Editing a nanobody against CutA

The starting design is a 121-residue nanobody that sits across helices, loops and a strand of the divalent-cation tolerance protein CutA. All structures and binding effects described here are computed, with nothing measured at the bench.

Target: MTVQDLVVVYATFPDKDLAREVGRAAVEARLAACVNILPMAFSIYAWEGEVHDADETVAIFKTRTVQVDALMAEIIRLHPYDVPGMVALPVVAAPENYADWIRFETGAPFPPPPPVEEPPED

Starting nanobody: QVQLVESGGGLVQAGGSLRLSCAASGFTFSITYMRWYRQAPGKEREWVAAINLKSGSTYYADSVKGRFTISRDNAKNTVYLQMNSLKPEDTAVYYCNVIVARGIGRGEQYWGQGTQVTVSA

In silico complex, binder last:
Amino acid sequence: MTVQDLVVVYATFPDKDLAREVGRAAVEARLAACVNILPMAFSIYAWEGEVHDADETVAIFKTRTVQVDALMAEIIRLHPYDVPGMVALPVVAAPENYADWIRFETGAPFPPPPPVEEPPED
Amino acid sequence: QVQLVESGGGLVQAGGSLRLSCAASGFTFSITYMRWYRQAPGKEREWVAAINLKSGSTYYADSVKGRFTISRDNAKNTVYLQMNSLKPEDTAVYYCNVIVARGIGRGEQYWGQGTQVTVSA
């Protein structure tokens, strides 16, 4: 089974409330099938010649590759930072029923989602 | 440098209205993200409403949707929370919050000192 049409977008947010708001908007717009929000990450980063620390929230959006540009544009539009921290990561494998669910919830025409016994992550 | 000053709280009967203000300084108002939070005694601070001042988009917690309206006056660097159809459950200290960009992939949050809203039965 190929899942080359699936990606996750890994994005950081200043807190869980913003991540939840942006995440809800993305799922409602069918730009992502779901978002997993990890409310606390300790970030260490370089900026202007120094090393800095921050507490952040990580959001992981699951979507199709063809939706990535639109999803990133929506995150940028809603994000308070000048340049939001995010990257897209390819999916190398997923259970068939889970992959089909991602495709359906982001507007793919086929195949149809599996029956109600599908284990949703969210 | 960044300062947020809330005002407009008070005592009001259930079903009444209040308008909170948050006067802001020390950052570029028109390109920021501002929020209202509240904290009732013995409870965690909870998000109420937000406005993206860059896009003009507004967002609300389910518990206040349809009753509260967040708005802005860019000339006064002020964000408002119009609270209608108030319930005793809305009793809390209301806090203004701003997220200010501080570099690539980074920002800082600032909080006001809060204004008390008390809704009597």
């Amino acid at each position: 089974m190929t899942v080359q049409d699936l990606v996750v977008v890994y994005a950081t947010f200043p807190d869980k409330d913003l991540a939840r708001e942006v995440g809800r908007a993305a799922v409602e717009a069918r730009l992502a099938a779901c978002v997993n929000i990890l409310p606390m990450a300790f970030s260490i980063y370089a900026w202007e010649g120094e090393v800095h620390d921050a507490d952040e929230t990580v959001a992981i959006f699951k979507t199709r590759t063809v939706q990535v540009d639109a999803l990133m544009a929506e995150i940028i539009r809603l994000h308070p930072y000048d340049v939001p921290g995010m990257v897209a990561l390819p999916v190398v494998a997923a259970p068939e029923n889970y992959a089909d669910w991602i495709r359906f919830e982001t507007g793919a025409p086929f195949p149809p989602p599996p029956p109600v016994e599908e284990p949703p992550e969210d | 440098q960044v300062q947020l000053v809330e005002s407009g709280g008070g005592l009001v009967q259930a079903g009444g209205s209040l308008r909170l203000s948050c006067a802001a300084s020390g950052f570029t108002f028109s390109i920021t993200y501002m929020r209202w939070y509240r904290q009732a005694p013995g409870k965690e601070r909870e998000w109420v409403a937000a406005i993206n001042l860059k896009s003009g988009s507004t967002y609300y917690a389910d518990s206040v949707k349809g009753r509260f309206t967040i708005s802005r006056d860019n000339a006064k660097n002020t964000v408002y929370l119009q609270m209608n159809s108030l319930k005793p459950e809305d009793t809390a200290v209301y806090y203004c919050n701003v997220i200010v960009a501080r570099g690539i992939g980074r920002g800082e949050q600032y909080w006001g000192q809060g204004t008390q809203v008390t809704v009597s039965a």

Numbering runs sequentially along each chain, without an antibody scheme. In the binder's CDR1, Y33 rests on target L18 and P80, and R35 forms a salt bridge with target D15. Framework Y37 and W47, with Y59 of CDR2, cover target D17 and E21. CDR3 spreads over target P14, Y45, W47, P80, Y81 and V83, and its Q109 hydrogen-bonds to target D15. Each candidate is made from the best design so far, the parent, and compared with it.

The first candidate carries Y33->R and G105->I, and is predicted to underperform the parent by far. In the parent, Y33 lies against nonpolar target L18 and P80, while G105 pairs its backbone with that of target V83. Charge at one site or bulk at the other could be unwelcome, but the candidate has no reliable placement to inspect.

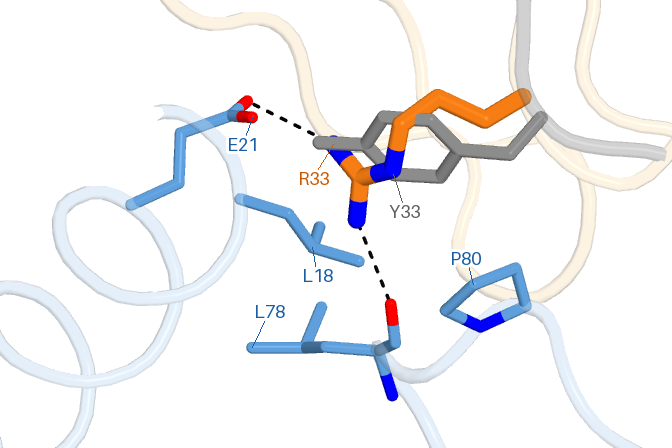
Binder Y33->R, with the old side chain in gray, the new one in orange, and target L18, E21, L78 and P80 in blue. Throughout, dashed lines are the polar contacts of just the one model drawn; the text follows the consensus of the predictions, so the two can differ.

If Q109->Y is introduced, the predicted verdict for binding is improvement. Where glutamine bonded to target D15, tyrosine hydrogen-bonds to the backbone of target P14 and D15 and leans on P14. Aromatic rings often sit well against proline, which may help here. Binder Y33 also gains a hydrogen bond to the backbone of target L78. This candidate becomes the parent.

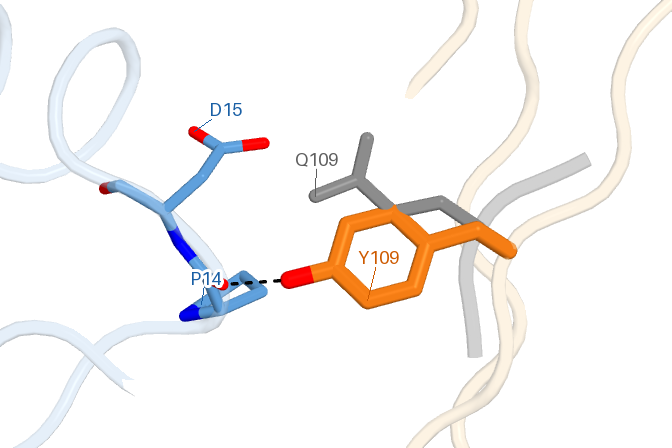
Binder Q109->Y beside target P14 and D15.

As a result of N52->Q and I99->Y, much of the predicted affinity is lost. The parent's N52 hydrogen-bonds to the backbone of target L78, and its I99 touches target P80. Both replacements are larger and may crowd those spots, though without a dependable pose this is only a guess.

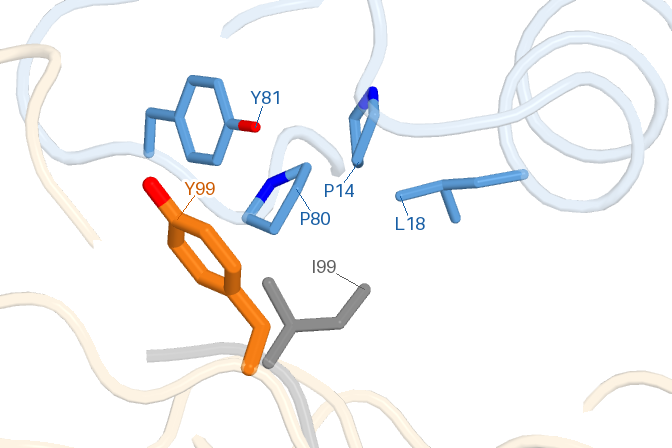
Binder I99->Y, overlaid on the parent's pose, with target P14, L18, P80 and Y81.

With S30->R and Y109->L, predicted binding improves. Serine had no lasting contact, whereas the long, positive arginine forms a salt bridge with target D82. Leucine gives up tyrosine's hydrogen bonds and only grazes target P14 and D15, while binder I99 picks up contact with P14. The salt bridge is a plausible contributor, but neither edit is tested alone. Both pass into the new parent.

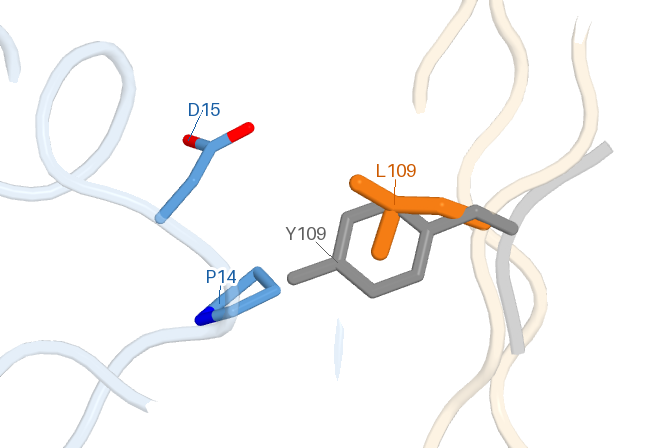
Binder Y109->L beside target P14 and D15.

The computed affinity of the R106->F candidate, set against the parent, comes out about even. Arginine lay along target Y45 and W47 and hydrogen-bonded to Y45, while phenylalanine keeps only the packing against Y45. A hydrogen bond gained between the backbone of binder G107 and target Y81 may offset the loss. The parent keeps R106.

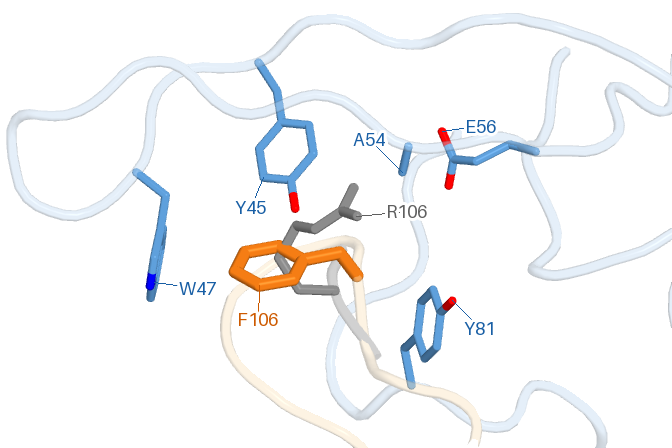
Binder R106->F near target Y45, W47 and Y81.

For the candidate with Y33->H and S57->L, the modelled interface binds far worse. Histidine still meets target L18 and P80, but misses tyrosine's hydrogen bond to the backbone of target L78, perhaps because it is shorter. Binder position 57 only skims target R77 and L78 with either side chain. The visible loss is at 33, though either edit could contribute.

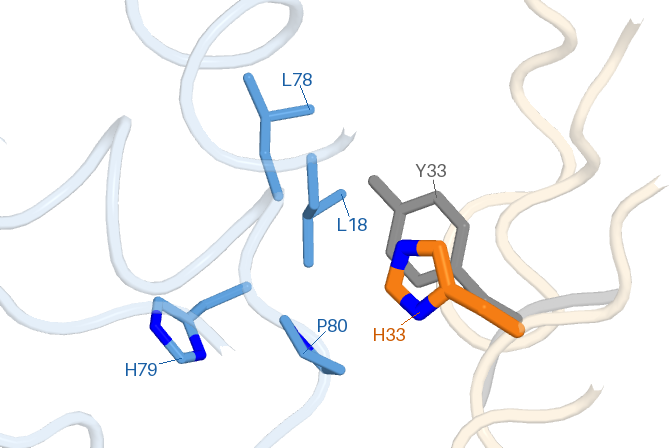
Binder Y33->H with target L18, L78, H79 and P80.

The pair G105->A and L109->Q is predicted to outperform the parent. Alanine preserves the backbone hydrogen bond with target V83 and, being less flexible than glycine, may steady the loop. Glutamine restores the bond to target D15 that leucine could not make. Binder A101 settles against target Y81, while I99 loses target P14 and R106 loses its hydrogen bond to target Y45. The credit cannot be divided, and both edits are carried forward.

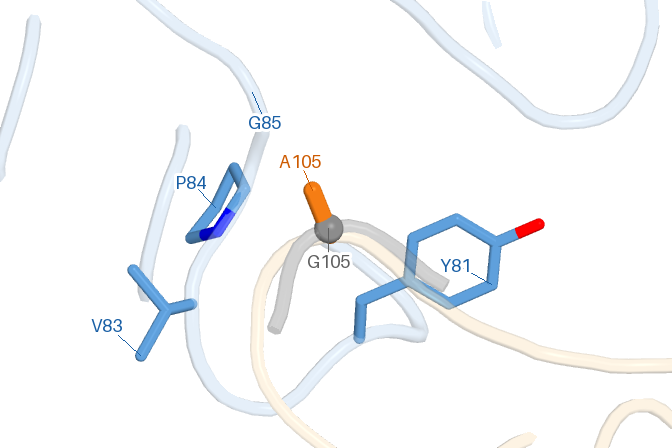
Binder G105->A with target Y81, V83, P84 and G85.

If Y33->F and G107->P are introduced, the expected result is severely impaired binding. Phenylalanine touches target L18, L78 and P80, but has no hydroxyl to bond with the L78 backbone. Proline presses on target P14 and Y81, where glycine merely brushed Y81. Meanwhile binder A101 loses target Y81, and A105 loses its backbone bond with target V83. Proline's rigidity may distort CDR3, though the two edits' effects cannot be separated.

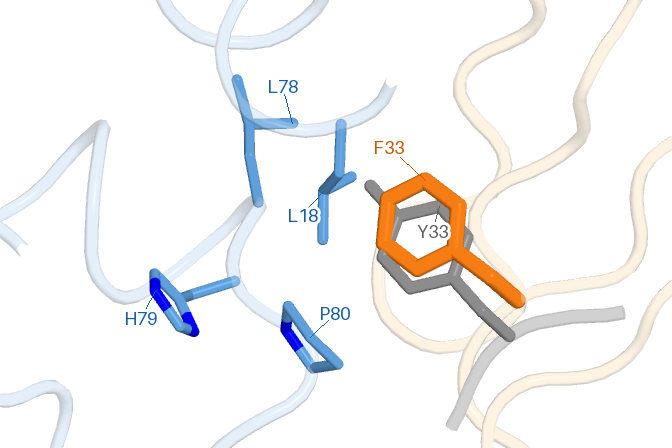
Binder Y33->F with target L18, L78, H79 and P80.

As a result of Y33->N and R35->I, predicted affinity falls steeply. The small asparagine keeps target P80 but loses L18 and the bond to L78. Uncharged isoleucine forfeits the salt bridge and scarcely reaches target D15. Binder Q109 shifts its hydrogen bond from target D15 to the P14 backbone. New bonds from binder Y37 to target D15 and from binder K54 to the backbone of target Y81 apparently fail to compensate.

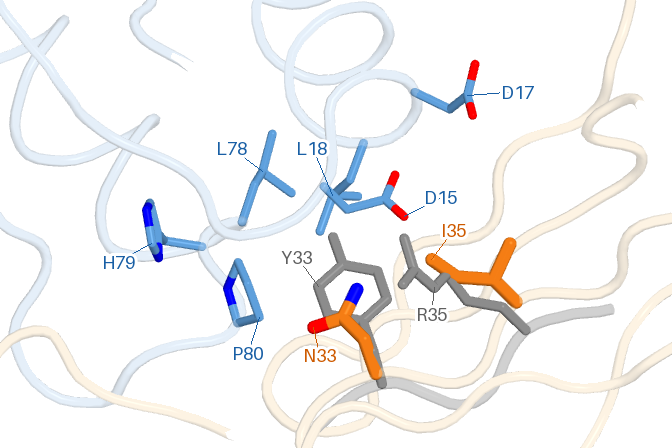
Binder Y33->N and R35->I with target D15, D17, L18, L78 and P80.

With T32->Y and Y33->W, modelled binding weakens greatly. The parent's T32 nestles against target P80 and hydrogen-bonds to its backbone, right beside Y33. Enlarging both neighbours may overfill this patch, but the candidate's position is too uncertain to show new contacts.

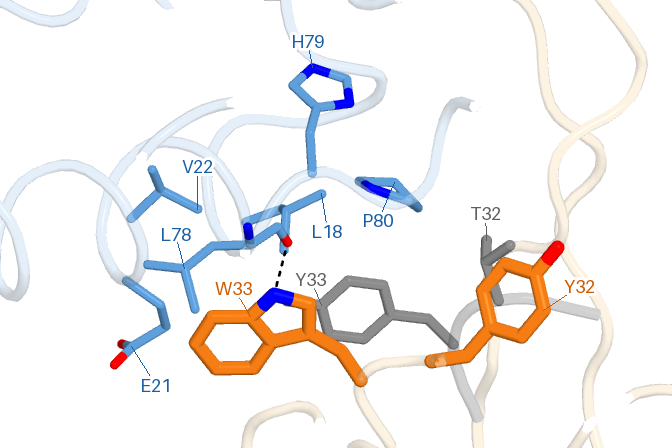
Binder T32->Y and Y33->W with target L18, E21, V22, L78, H79 and P80.

The predicted affinity of the candidate with R30->K and Y59->N comes out roughly level with the parent's. Lysine keeps the positive charge but loses the salt bridge to target D82, while asparagine touches target E21 as tyrosine did. Binder K54 gains a hydrogen bond to the backbone of target Y81. The salt bridge thus seems dispensable in this combination. The parent stays as it is.

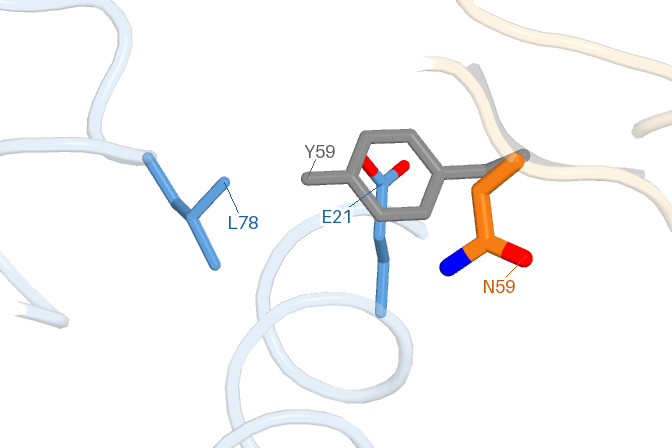
Binder Y59->N near target E21 and L78.

For the candidate with I99->L and G103->N, the interface is predicted to bind worse. Leucine meets target P80 as isoleucine did. Asparagine rests on target W47, where glycine made only glancing contact with target W47, D82 and V83. These contacts do not explain the decline.

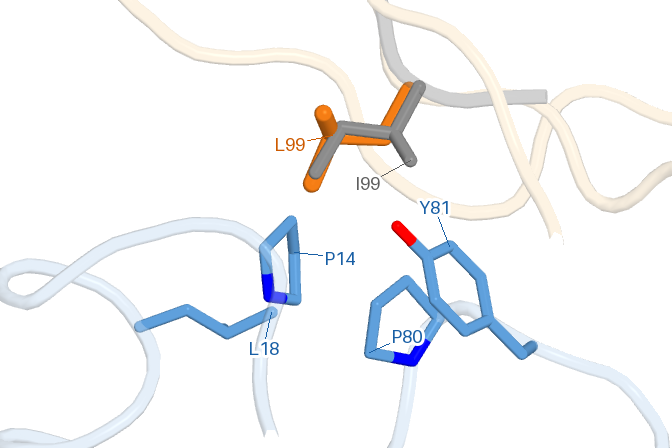
Binder I99->L with target P14, L18, P80 and Y81.

On its own, Y33->W is predicted to underperform the parent. Tryptophan keeps the contacts with target L18 and P80 and the hydrogen bond to the L78 backbone, and binder R106 regains its bond to target Y45. Having those contacts is evidently not enough, and tyrosine's size or geometry may simply fit better. The drop is smaller than when T32->Y came along, suggesting that edit did additional harm.

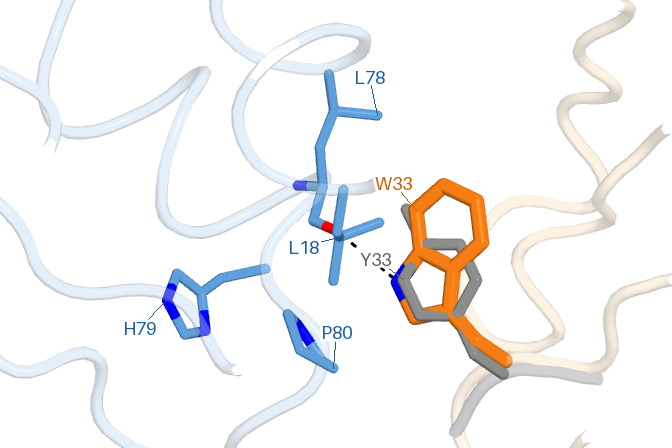
Binder Y33->W with target L18, L78, H79 and P80.

If T32->K is introduced, the computed verdict is impaired binding. Lysine still touches target P80 and adds a salt bridge with target D82, and binder R106 again bonds to target Y45. However, threonine's hydrogen bond to the P80 backbone disappears. That close polar contact may be worth more than a flexible charge aimed at an aspartate that the parent's R30 already engages.

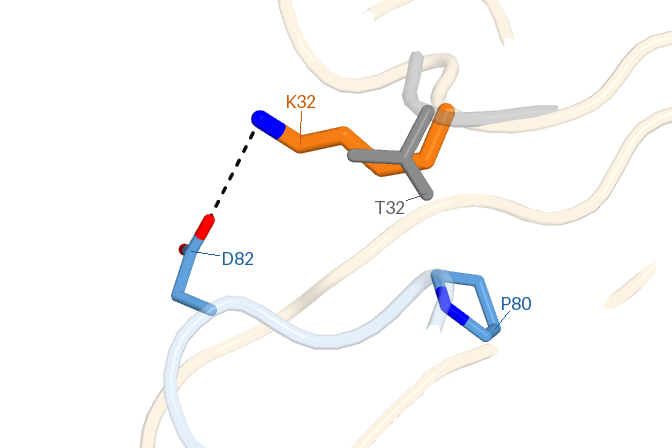
Binder T32->K beside target P80 and D82.

As a result of S55->T and G107->S, predicted affinity is lost. Both edits turn faint contacts into firmer ones, threonine with target R77 and serine with target Y81, but binder A101 comes away from Y81. The same happened in the G107->P candidate, so glycine may allow a loop shape that keeps A101 seated, although position 107 is never edited alone.

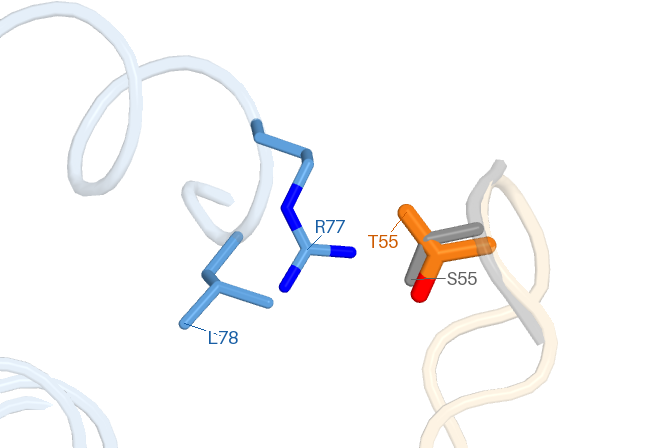
Binder S55->T beside target R77 and L78.

The best design overall is the parent produced by G105->A and L109->Q. Because position 109 has returned to glutamine, it differs from the start only by S30->R and G105->A. It is predicted to bind far better than the starting design, with moderate confidence in the modelled interface.

Final nanobody: QVQLVESGGGLVQAGGSLRLSCAASGFTFRITYMRWYRQAPGKEREWVAAINLKSGSTYYADSVKGRFTISRDNAKNTVYLQMNSLKPEDTAVYYCNVIVARGIARGEQYWGQGTQVTVSA

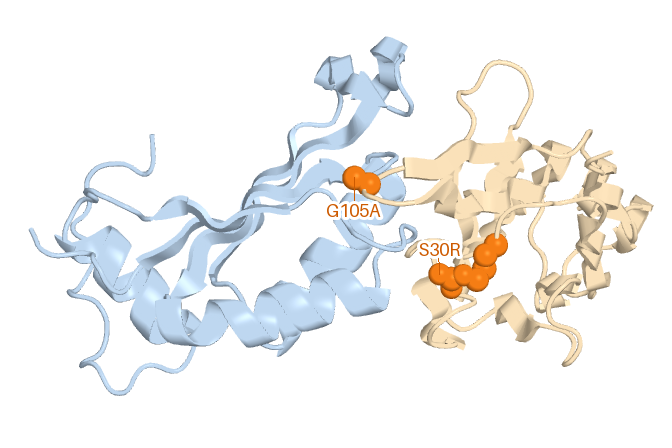
The final complex, with the target in pale blue, the binder in pale orange, and the side chains from S30->R and G105->A as orange spheres.

The predictions favor a binder that covers CutA's nonpolar L18 and P80 while hydrogen-bonding to the nearby backbone. That means tyrosine at binder position 33, where every candidate with a replacement fares worse, though only tryptophan is tested alone. Compact, polar T32 and N52 and branched, nonpolar I99 support it. Around this centre, binder R35 and Q109 meet target D15, Y37 meets target D17, and R30 reaches target D82. Positions 30 and 109 appear to allow some variety, with tyrosine beating glutamine at 109 in the starting design.

In CDR3, the predictions favor a small residue at 105 pairing with the backbone of target V83, A101 against target Y81, glycine at 107, and either arginine or phenylalanine at 106 on target Y45. They argue against adding bulk around target P80, and against giving up backbone hydrogen bonds in exchange for extra packing or another salt bridge.